Student: The target is a phage structural component from Gammaproteobacteria, possibly a single domain of it: MTEGDIIPLLKPVLPNKVFSYVVPQNKPVTAPWCVLSIYDIPSDVFSGQAETMTNIQIDVYANTVDEARIIRDGMRQAINVLNPTSITERQSYESDTKLFRATLECQVWQ

The starting design is a 79-residue minibinder: GSPLLVVSLEDVLKALSGKIKVKVKFDGEEKDATIRAEKLGDNIYLIHIFVDGFFFMFPLNLSKPPDEALEKYGIKIKN

Backbone model:
Amino acid sequence: MTEGDIIPLLKPVLPNKVFSYVVPQNKPVTAPWCVLSIYDIPSDVFSGQAETMTNIQIDVYANTVDEARIIRDGMRQAINVLNPTSITERQSYESDTKLFRATLECQVWQ
Amino acid sequence: GSPLLVVSLEDVLKALSGKIKVKVKFDGEEKDATIRAEKLGDNIYLIHIFVDGFFFMFPLNLSKPPDEALEKYGIKIKN
Repeated sequence: MTEGDIIPLLKPVLPNKVFSYVVPQNKPVTAPWCVLSIYDIPSDVFSGQAETMTNIQIDVYANTVDEARIIRDGMRQAINVLNPTSITERQSYESDTKLFRATLECQVWQ
Repeated sequence: GSPLLVVSLEDVLKALSGKIKVKVKFDGEEKDATIRAEKLGDNIYLIHIFVDGFFFMFPLNLSKPPDEALEKYGIKIKN
């Protein structure tokens, strides 16, 4: 599973503000925004079929924690079609951007 | 094309022990950056780099070579 499989699901929740790996902090992009990060889990923990498990992390940055949570809830609904497992959610404050961060992490088998 | 961000693996590994400030190559120029990491799991970290008003966030798996897929997003990690 790649970013190109996931970004289109997230885009309707927050148009023009969903990014992979890079968020410009210049004038065209202001909070709220969403960052997608994915990585593969080592194959030794998978079933006997040669499929990878993809870890999906979605981070929503916003000026308030409540705004970040609302958008993250939309992102979680948007990815339900992928049949995600082991869903975890947490909140934090990112001092470098001075924004609240709502994190969603899950795994998807492919 | 040329990567937007070039960062050394050595500097990224130093950041696993605490937030650091280092020089990176950004848009072809040497610039000051802040690097920090969040542990996601065994040998897996989420790397944060802040440089020149840009925020980079990507995973690093220490059990593998740096992911070539990052280069299409403008990120190069060099050995």

How does it sit?

Tutor: The structures and binding effects here are all inferred by computation rather than observed. Binder strand 5 pairs with a target loop, with F55 and M57 making backbone hydrogen bonds to target V23 and Y21. Binder helix 2 also rests against Y21, while strand 3 forms salt bridges with target E94 and R101.

Student: What does L46F/L70G do to the binder?

Tutor: Predicted binding is weaker. L46, on strand 4, grazes target S37, Q57 and R101, and L70, on helix 2, leans on target Y21. Glycine would remove that packing, but the variant cannot be placed reliably, so the cause is uncertain.

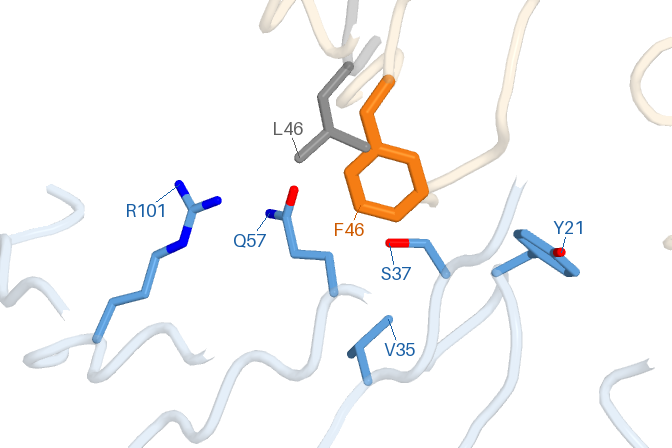
L46F near target S37, Q57 and R101, with the old side chain gray, the new one orange and target residues blue. Here and below, any dashes link polar atoms that lie close in one sampled model; the discussion ignores those that don't recur across predictions.

Student: And I75S?

Tutor: It is a poorer predicted binder. I75, on strand 6, brushes target Y21 and V22. Serine may remove hydrophobic support, though there is no trustworthy pose to confirm that.

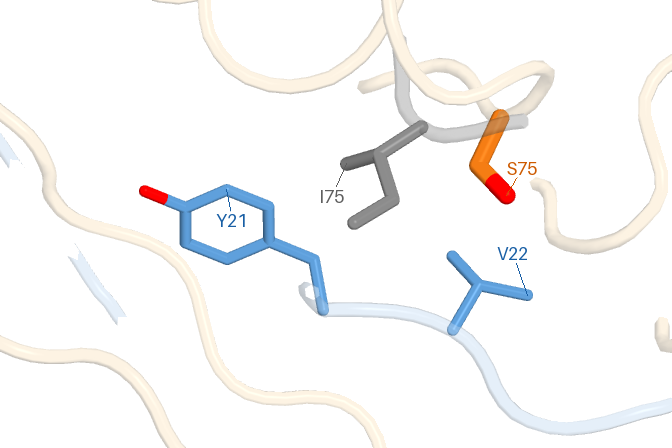
I75S beside target Y21 and V22.

Student: What about F50Y?

Tutor: Predicted binding is much stronger, making this the best design so far. Either ring on strand 4 lies against target D96, so that contact doesn't explain the gain. Elsewhere, binder D52 and F54 now engage target K27, which may contribute.

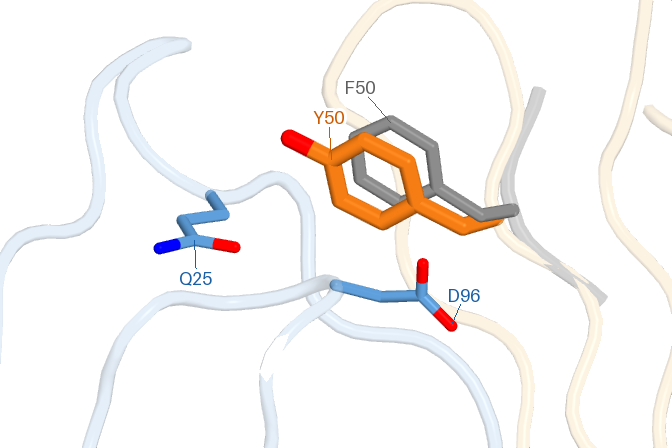
F50Y with target Q25 and D96.

Student: With Y50 kept, how does T34R/M57R fare?

Tutor: Predicted binding is far weaker. R34, on strand 3, turns a faint contact with target D96 into a salt bridge. R57 pairs with target D59, but loses methionine's packing against target Y61 and approaches target R101. Repulsion there may outweigh the new attractions.

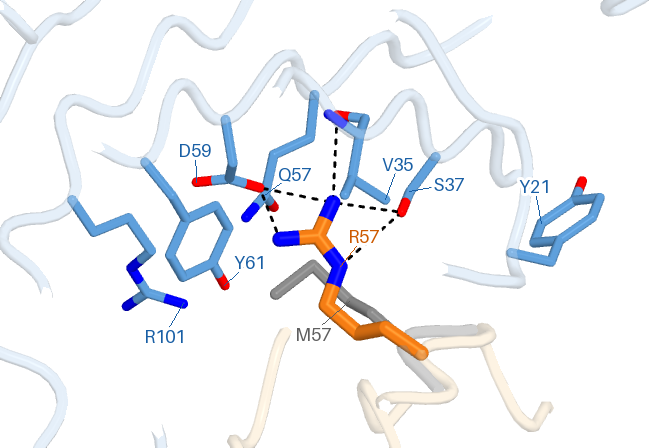
M57R among target V35, D59, Y61 and R101.

Student: What happens with Y73F?

Tutor: It is a much poorer predicted binder. Y73, on helix 2, hydrogen-bonds to target E3 and nestles against S20 and Y21. Phenylalanine only skims S20, suggesting that the hydroxyl holds the ring in place.

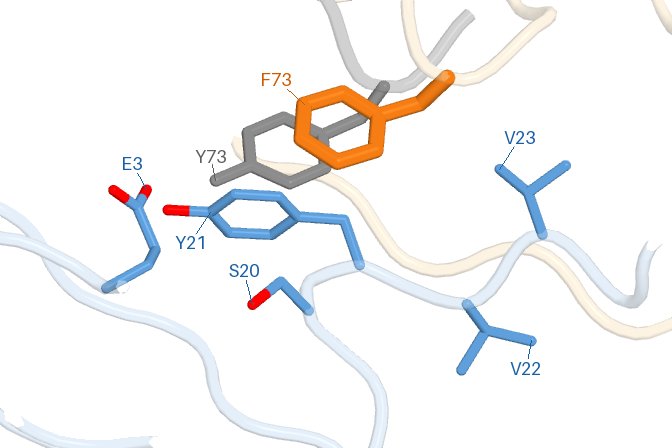
Y73F beside target E3, S20 and Y21.

Student: And L40I/F56I?

Tutor: Predicted binding is stronger, so both edits join the best design so far. Position 40, on strand 3, still meets target Y39, and position 56, on strand 5, still meets target V22. Isoleucine's preference for strands may help, but neither edit can be credited alone.

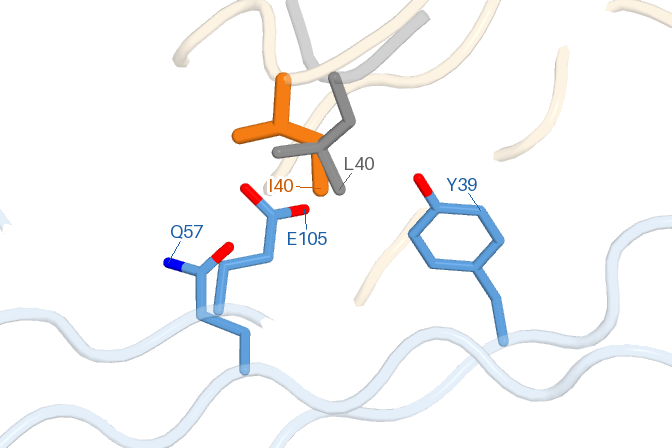
L40I with target Y39, Q57 and E105.

Student: How about I44L/L46Q?

Tutor: This strand 4 variant is a far poorer predicted binder. L44 preserves the contact with target Y39, and Q46 hydrogen-bonds to target S37, which leucine only grazed. However, binder F55 stops packing against target V23. Burying a polar group may cost more than its bond returns.

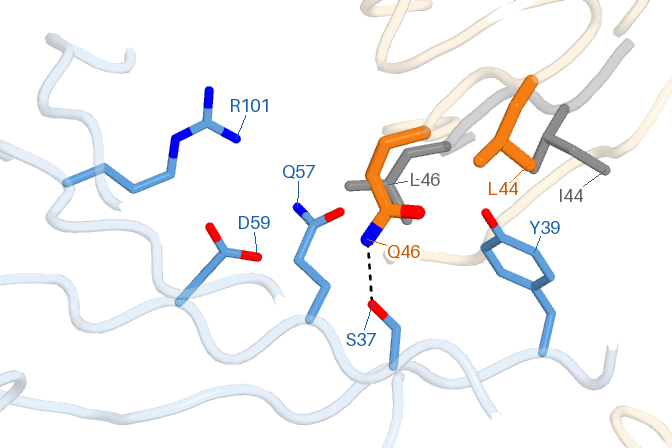
I44L/L46Q near target S37, Y39 and Q57.

Student: What does F55I/K64R give?

Tutor: Much weaker predicted binding. I55 keeps the backbone bond but loses packing against target V23 and Y61, perhaps for lack of reach. In a binder loop, R64 gives up lysine's light contact with target D40 and P42.

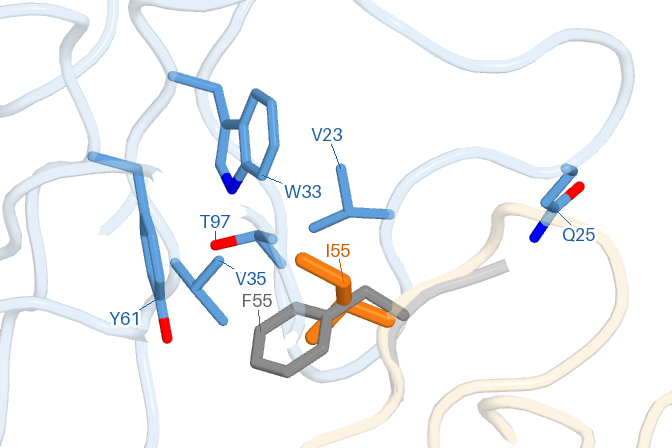
F55I among target V23, W33, Y61 and T97.

Student: And L46R/Y50F?

Tutor: Predicted binding is far weaker. R46 replaces leucine's glancing contacts with hydrogen bonds to target S37 and Q57 and a salt bridge to D59. F50, however, loses hold of target D96 and T97. Undoing the helpful F50Y probably accounts for some of the drop.

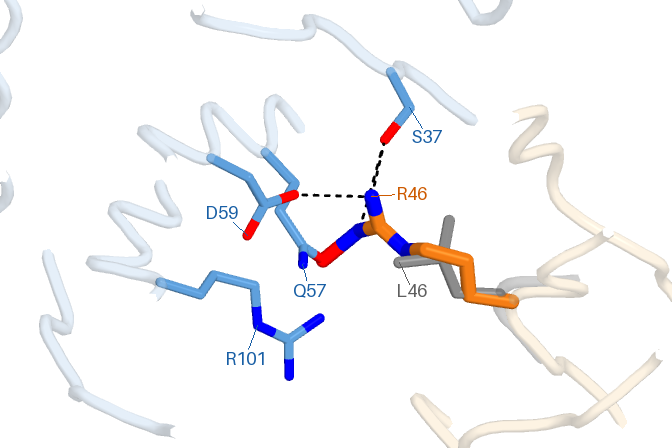
L46R with target S37, Q57, D59 and R101.

Student: What about L46R/F55L?

Tutor: It is a much poorer predicted binder. R46 again reaches target D59, but sits near the target's positive R90 and R101. L55 retains its backbone bond while losing packing against target V23, W33, Y61 and T97. Either change could be responsible.

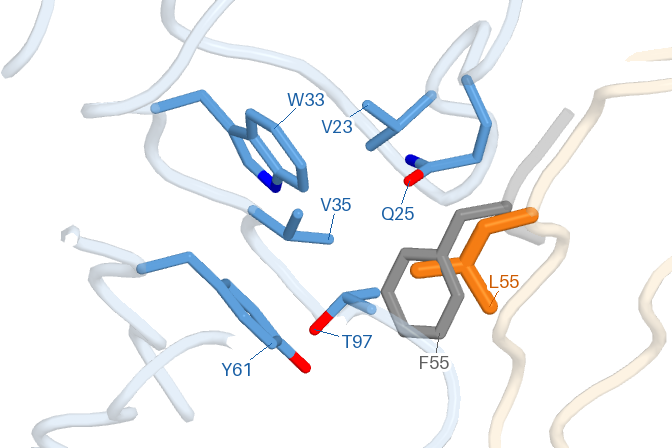
F55L among target V23, W33, Y61 and T97.

Student: How does R36V/I40L do?

Tutor: These strand 3 edits make predicted binding far weaker. Valine cannot replace arginine's salt bridges to target E94 and D96, and L40 has only a loose contact with target Y39. Lost charge pairing is a plausible cause, though it isn't isolated.

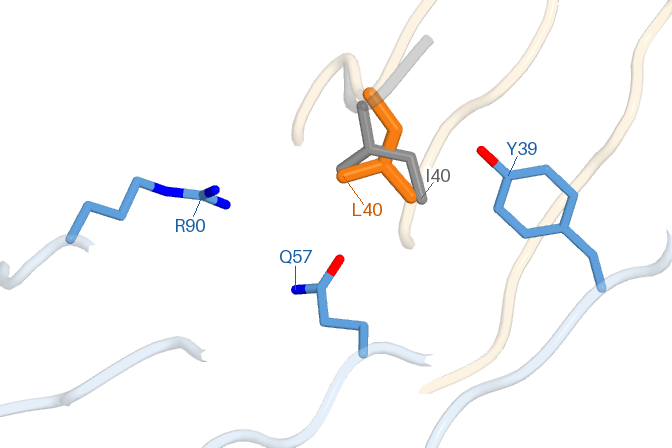
I40L near target Y39, Q57 and R90.

Student: And M57N?

Tutor: Predicted binding is much weaker. Asparagine keeps the backbone bond to target Y21, but trades packing against target V35 and Y61 for a hydrogen bond to Y61. The binder loop at D52 and G53 also loses bonds to target K27 and Q25. This site seems to prefer a long nonpolar side chain.

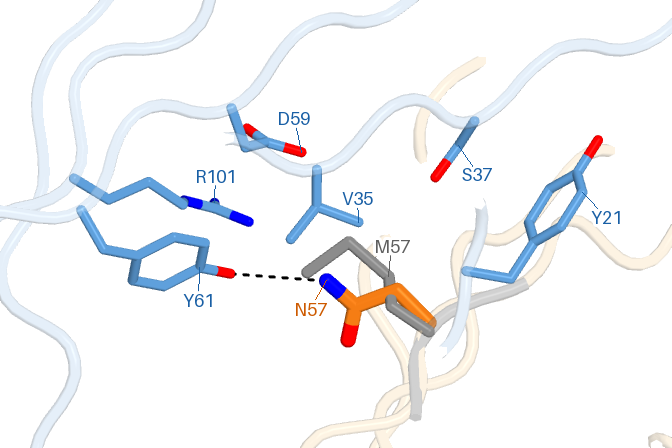
M57N beside target Y21, V35 and Y61.

Student: What does E38D do?

Tutor: It gives a poorer predicted binder. E38, on strand 3, forms salt bridges with target R90 and R101, whereas aspartate keeps only R101. With the charge unchanged, shorter reach is the likely reason.

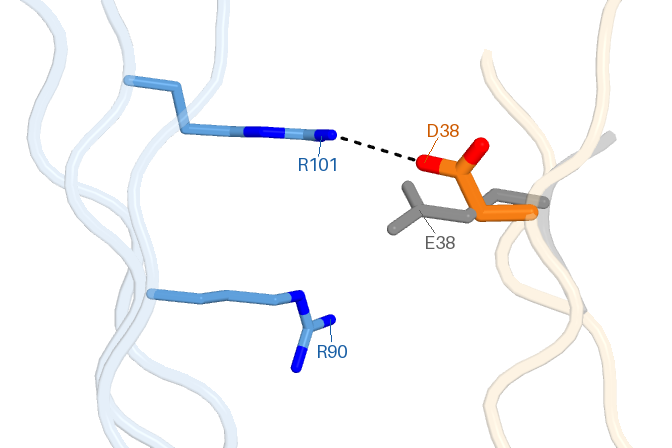
E38D with target R90 and R101.

Student: How about F55Q/A69R?

Tutor: Predicted binding is stronger, and this becomes the best design so far. Like phenylalanine, Q55 lies against target V23, W33 and Y61, and it adds hydrogen bonds to W33 and Y61. On helix 2, where alanine made no lasting contact, R69 forms salt bridges with target E3 and D40 and rests on target I38. Both edits look useful, but their shares are unknown.

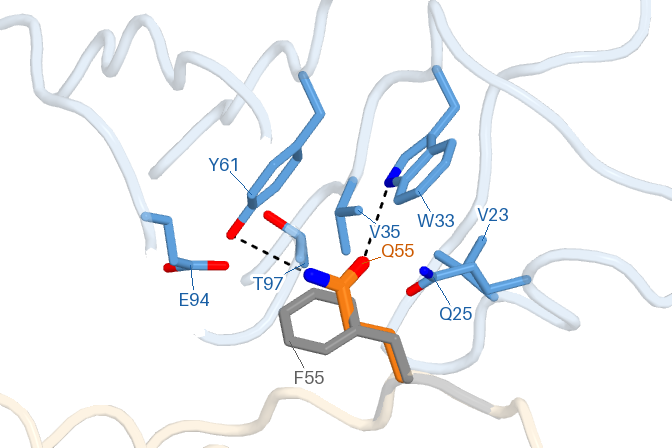
F55Q among target V23, W33 and Y61.

Student: From there, what does E38L/I40L do?

Tutor: It is a far poorer predicted binder. Leucine cannot make E38's salt bridges to target R90 and R101, while I40 was by now only brushing target Y39. The lost charge is the likelier cause, but no dependable pose emerges.

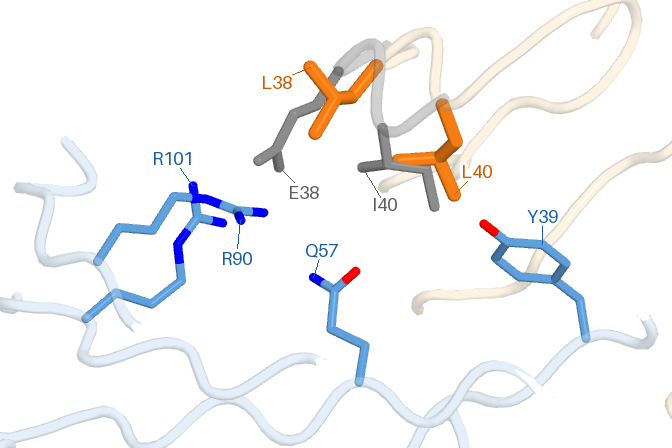
E38L/I40L with target Y39, R90 and R101.

Student: And P59I/L70I?

Tutor: Predicted binding is much weaker. P59, on strand 5, touches target Y21 and Y39, but I59 keeps only Y39. I70 still meets target Y21. Binder M57 also loses packing against target D59 and Y61, so the strand may be seated differently.

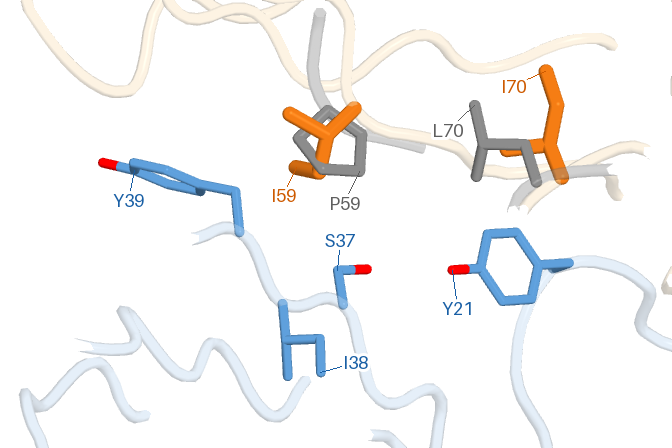
P59I/L70I beside target Y21 and Y39.

Student: What about F54R/Q55H?

Tutor: That variant is a much poorer predicted binder. On strand 5, R54 exchanges phenylalanine's contacts with target V22 and P24 for target Q25. H55 lacks glutamine's hydrogen bonds to target W33 and Y61, and even the backbone bond to V23. The strand's pairing appears disrupted.

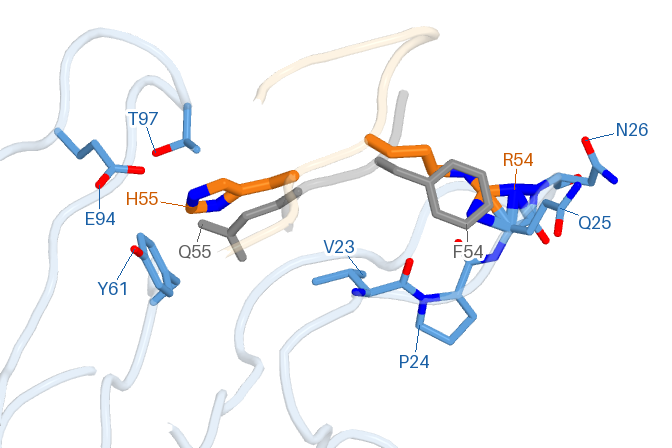
F54R/Q55H near target V23, P24, Q25 and Y61.

Student: And G41F?

Tutor: Predicted binding is far weaker. G41, on strand 3, has no stable target contact, and phenylalanine merely grazes target Y39, while binder M57 loses packing against target D59. These small changes don't explain so large a drop.

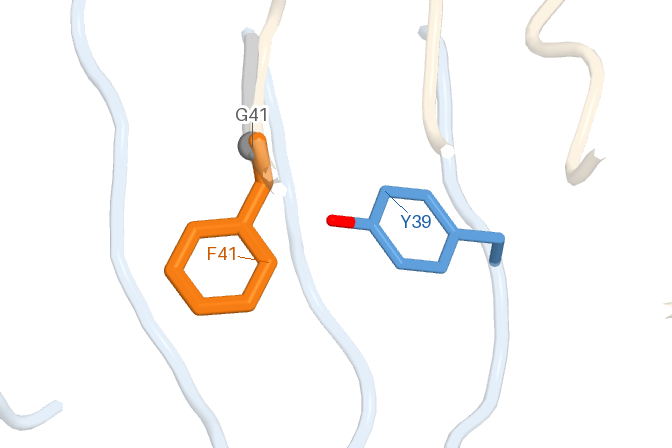
G41F beside target Y39.

Student: Which design is best overall?

Tutor: The one carrying L40I/F50Y/F55Q/F56I/A69R. It is a far better predicted binder than the start, with a confidently modelled interface: GSPLLVVSLEDVLKALSGKIKVKVKFDGEEKDATIRAEKIGDNIYLIHIYVDGFQIMFPLNLSKPPDERLEKYGIKIKN

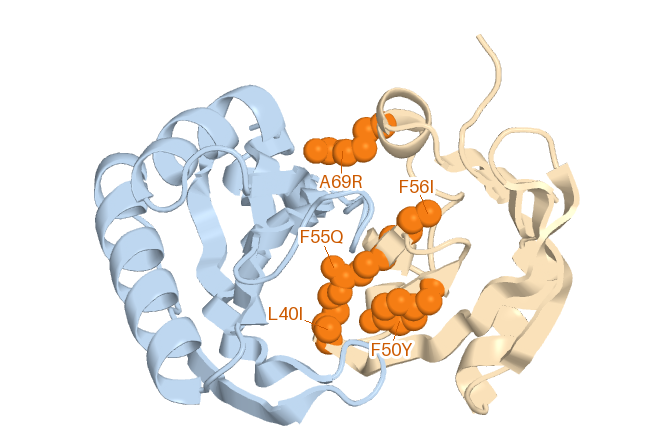
The final complex, with the target pale blue, the binder pale orange and side chains that differ from the start as orange spheres.

Student: So what does this target want from a binder?

Tutor: The predictions favor a strand 5 and adjoining loop whose backbone pairs with target Y21, V23 and Q25, supported by nonpolar binder residues F54, I56, M57 and P59. At binder position 55, glutamine offers both packing and hydrogen bonds. Tyrosine is strongly preferred to phenylalanine at 50 and 73.

Around that core, they favor long side chains of complementary charge: binder E38 for target R90 and R101 and, on evidence from paired edits only, binder R36 for target E94 and D96 and binder R69 for target E3 and D40.

They argue against shortening binder E38, making 57 or 75 polar, or putting phenylalanine at 41. Variants that replace L46, or put isoleucine, leucine or histidine at 55, also lose, though always alongside another edit. A new hydrogen bond or salt bridge often fails to strengthen predicted binding when existing packing is lost with it.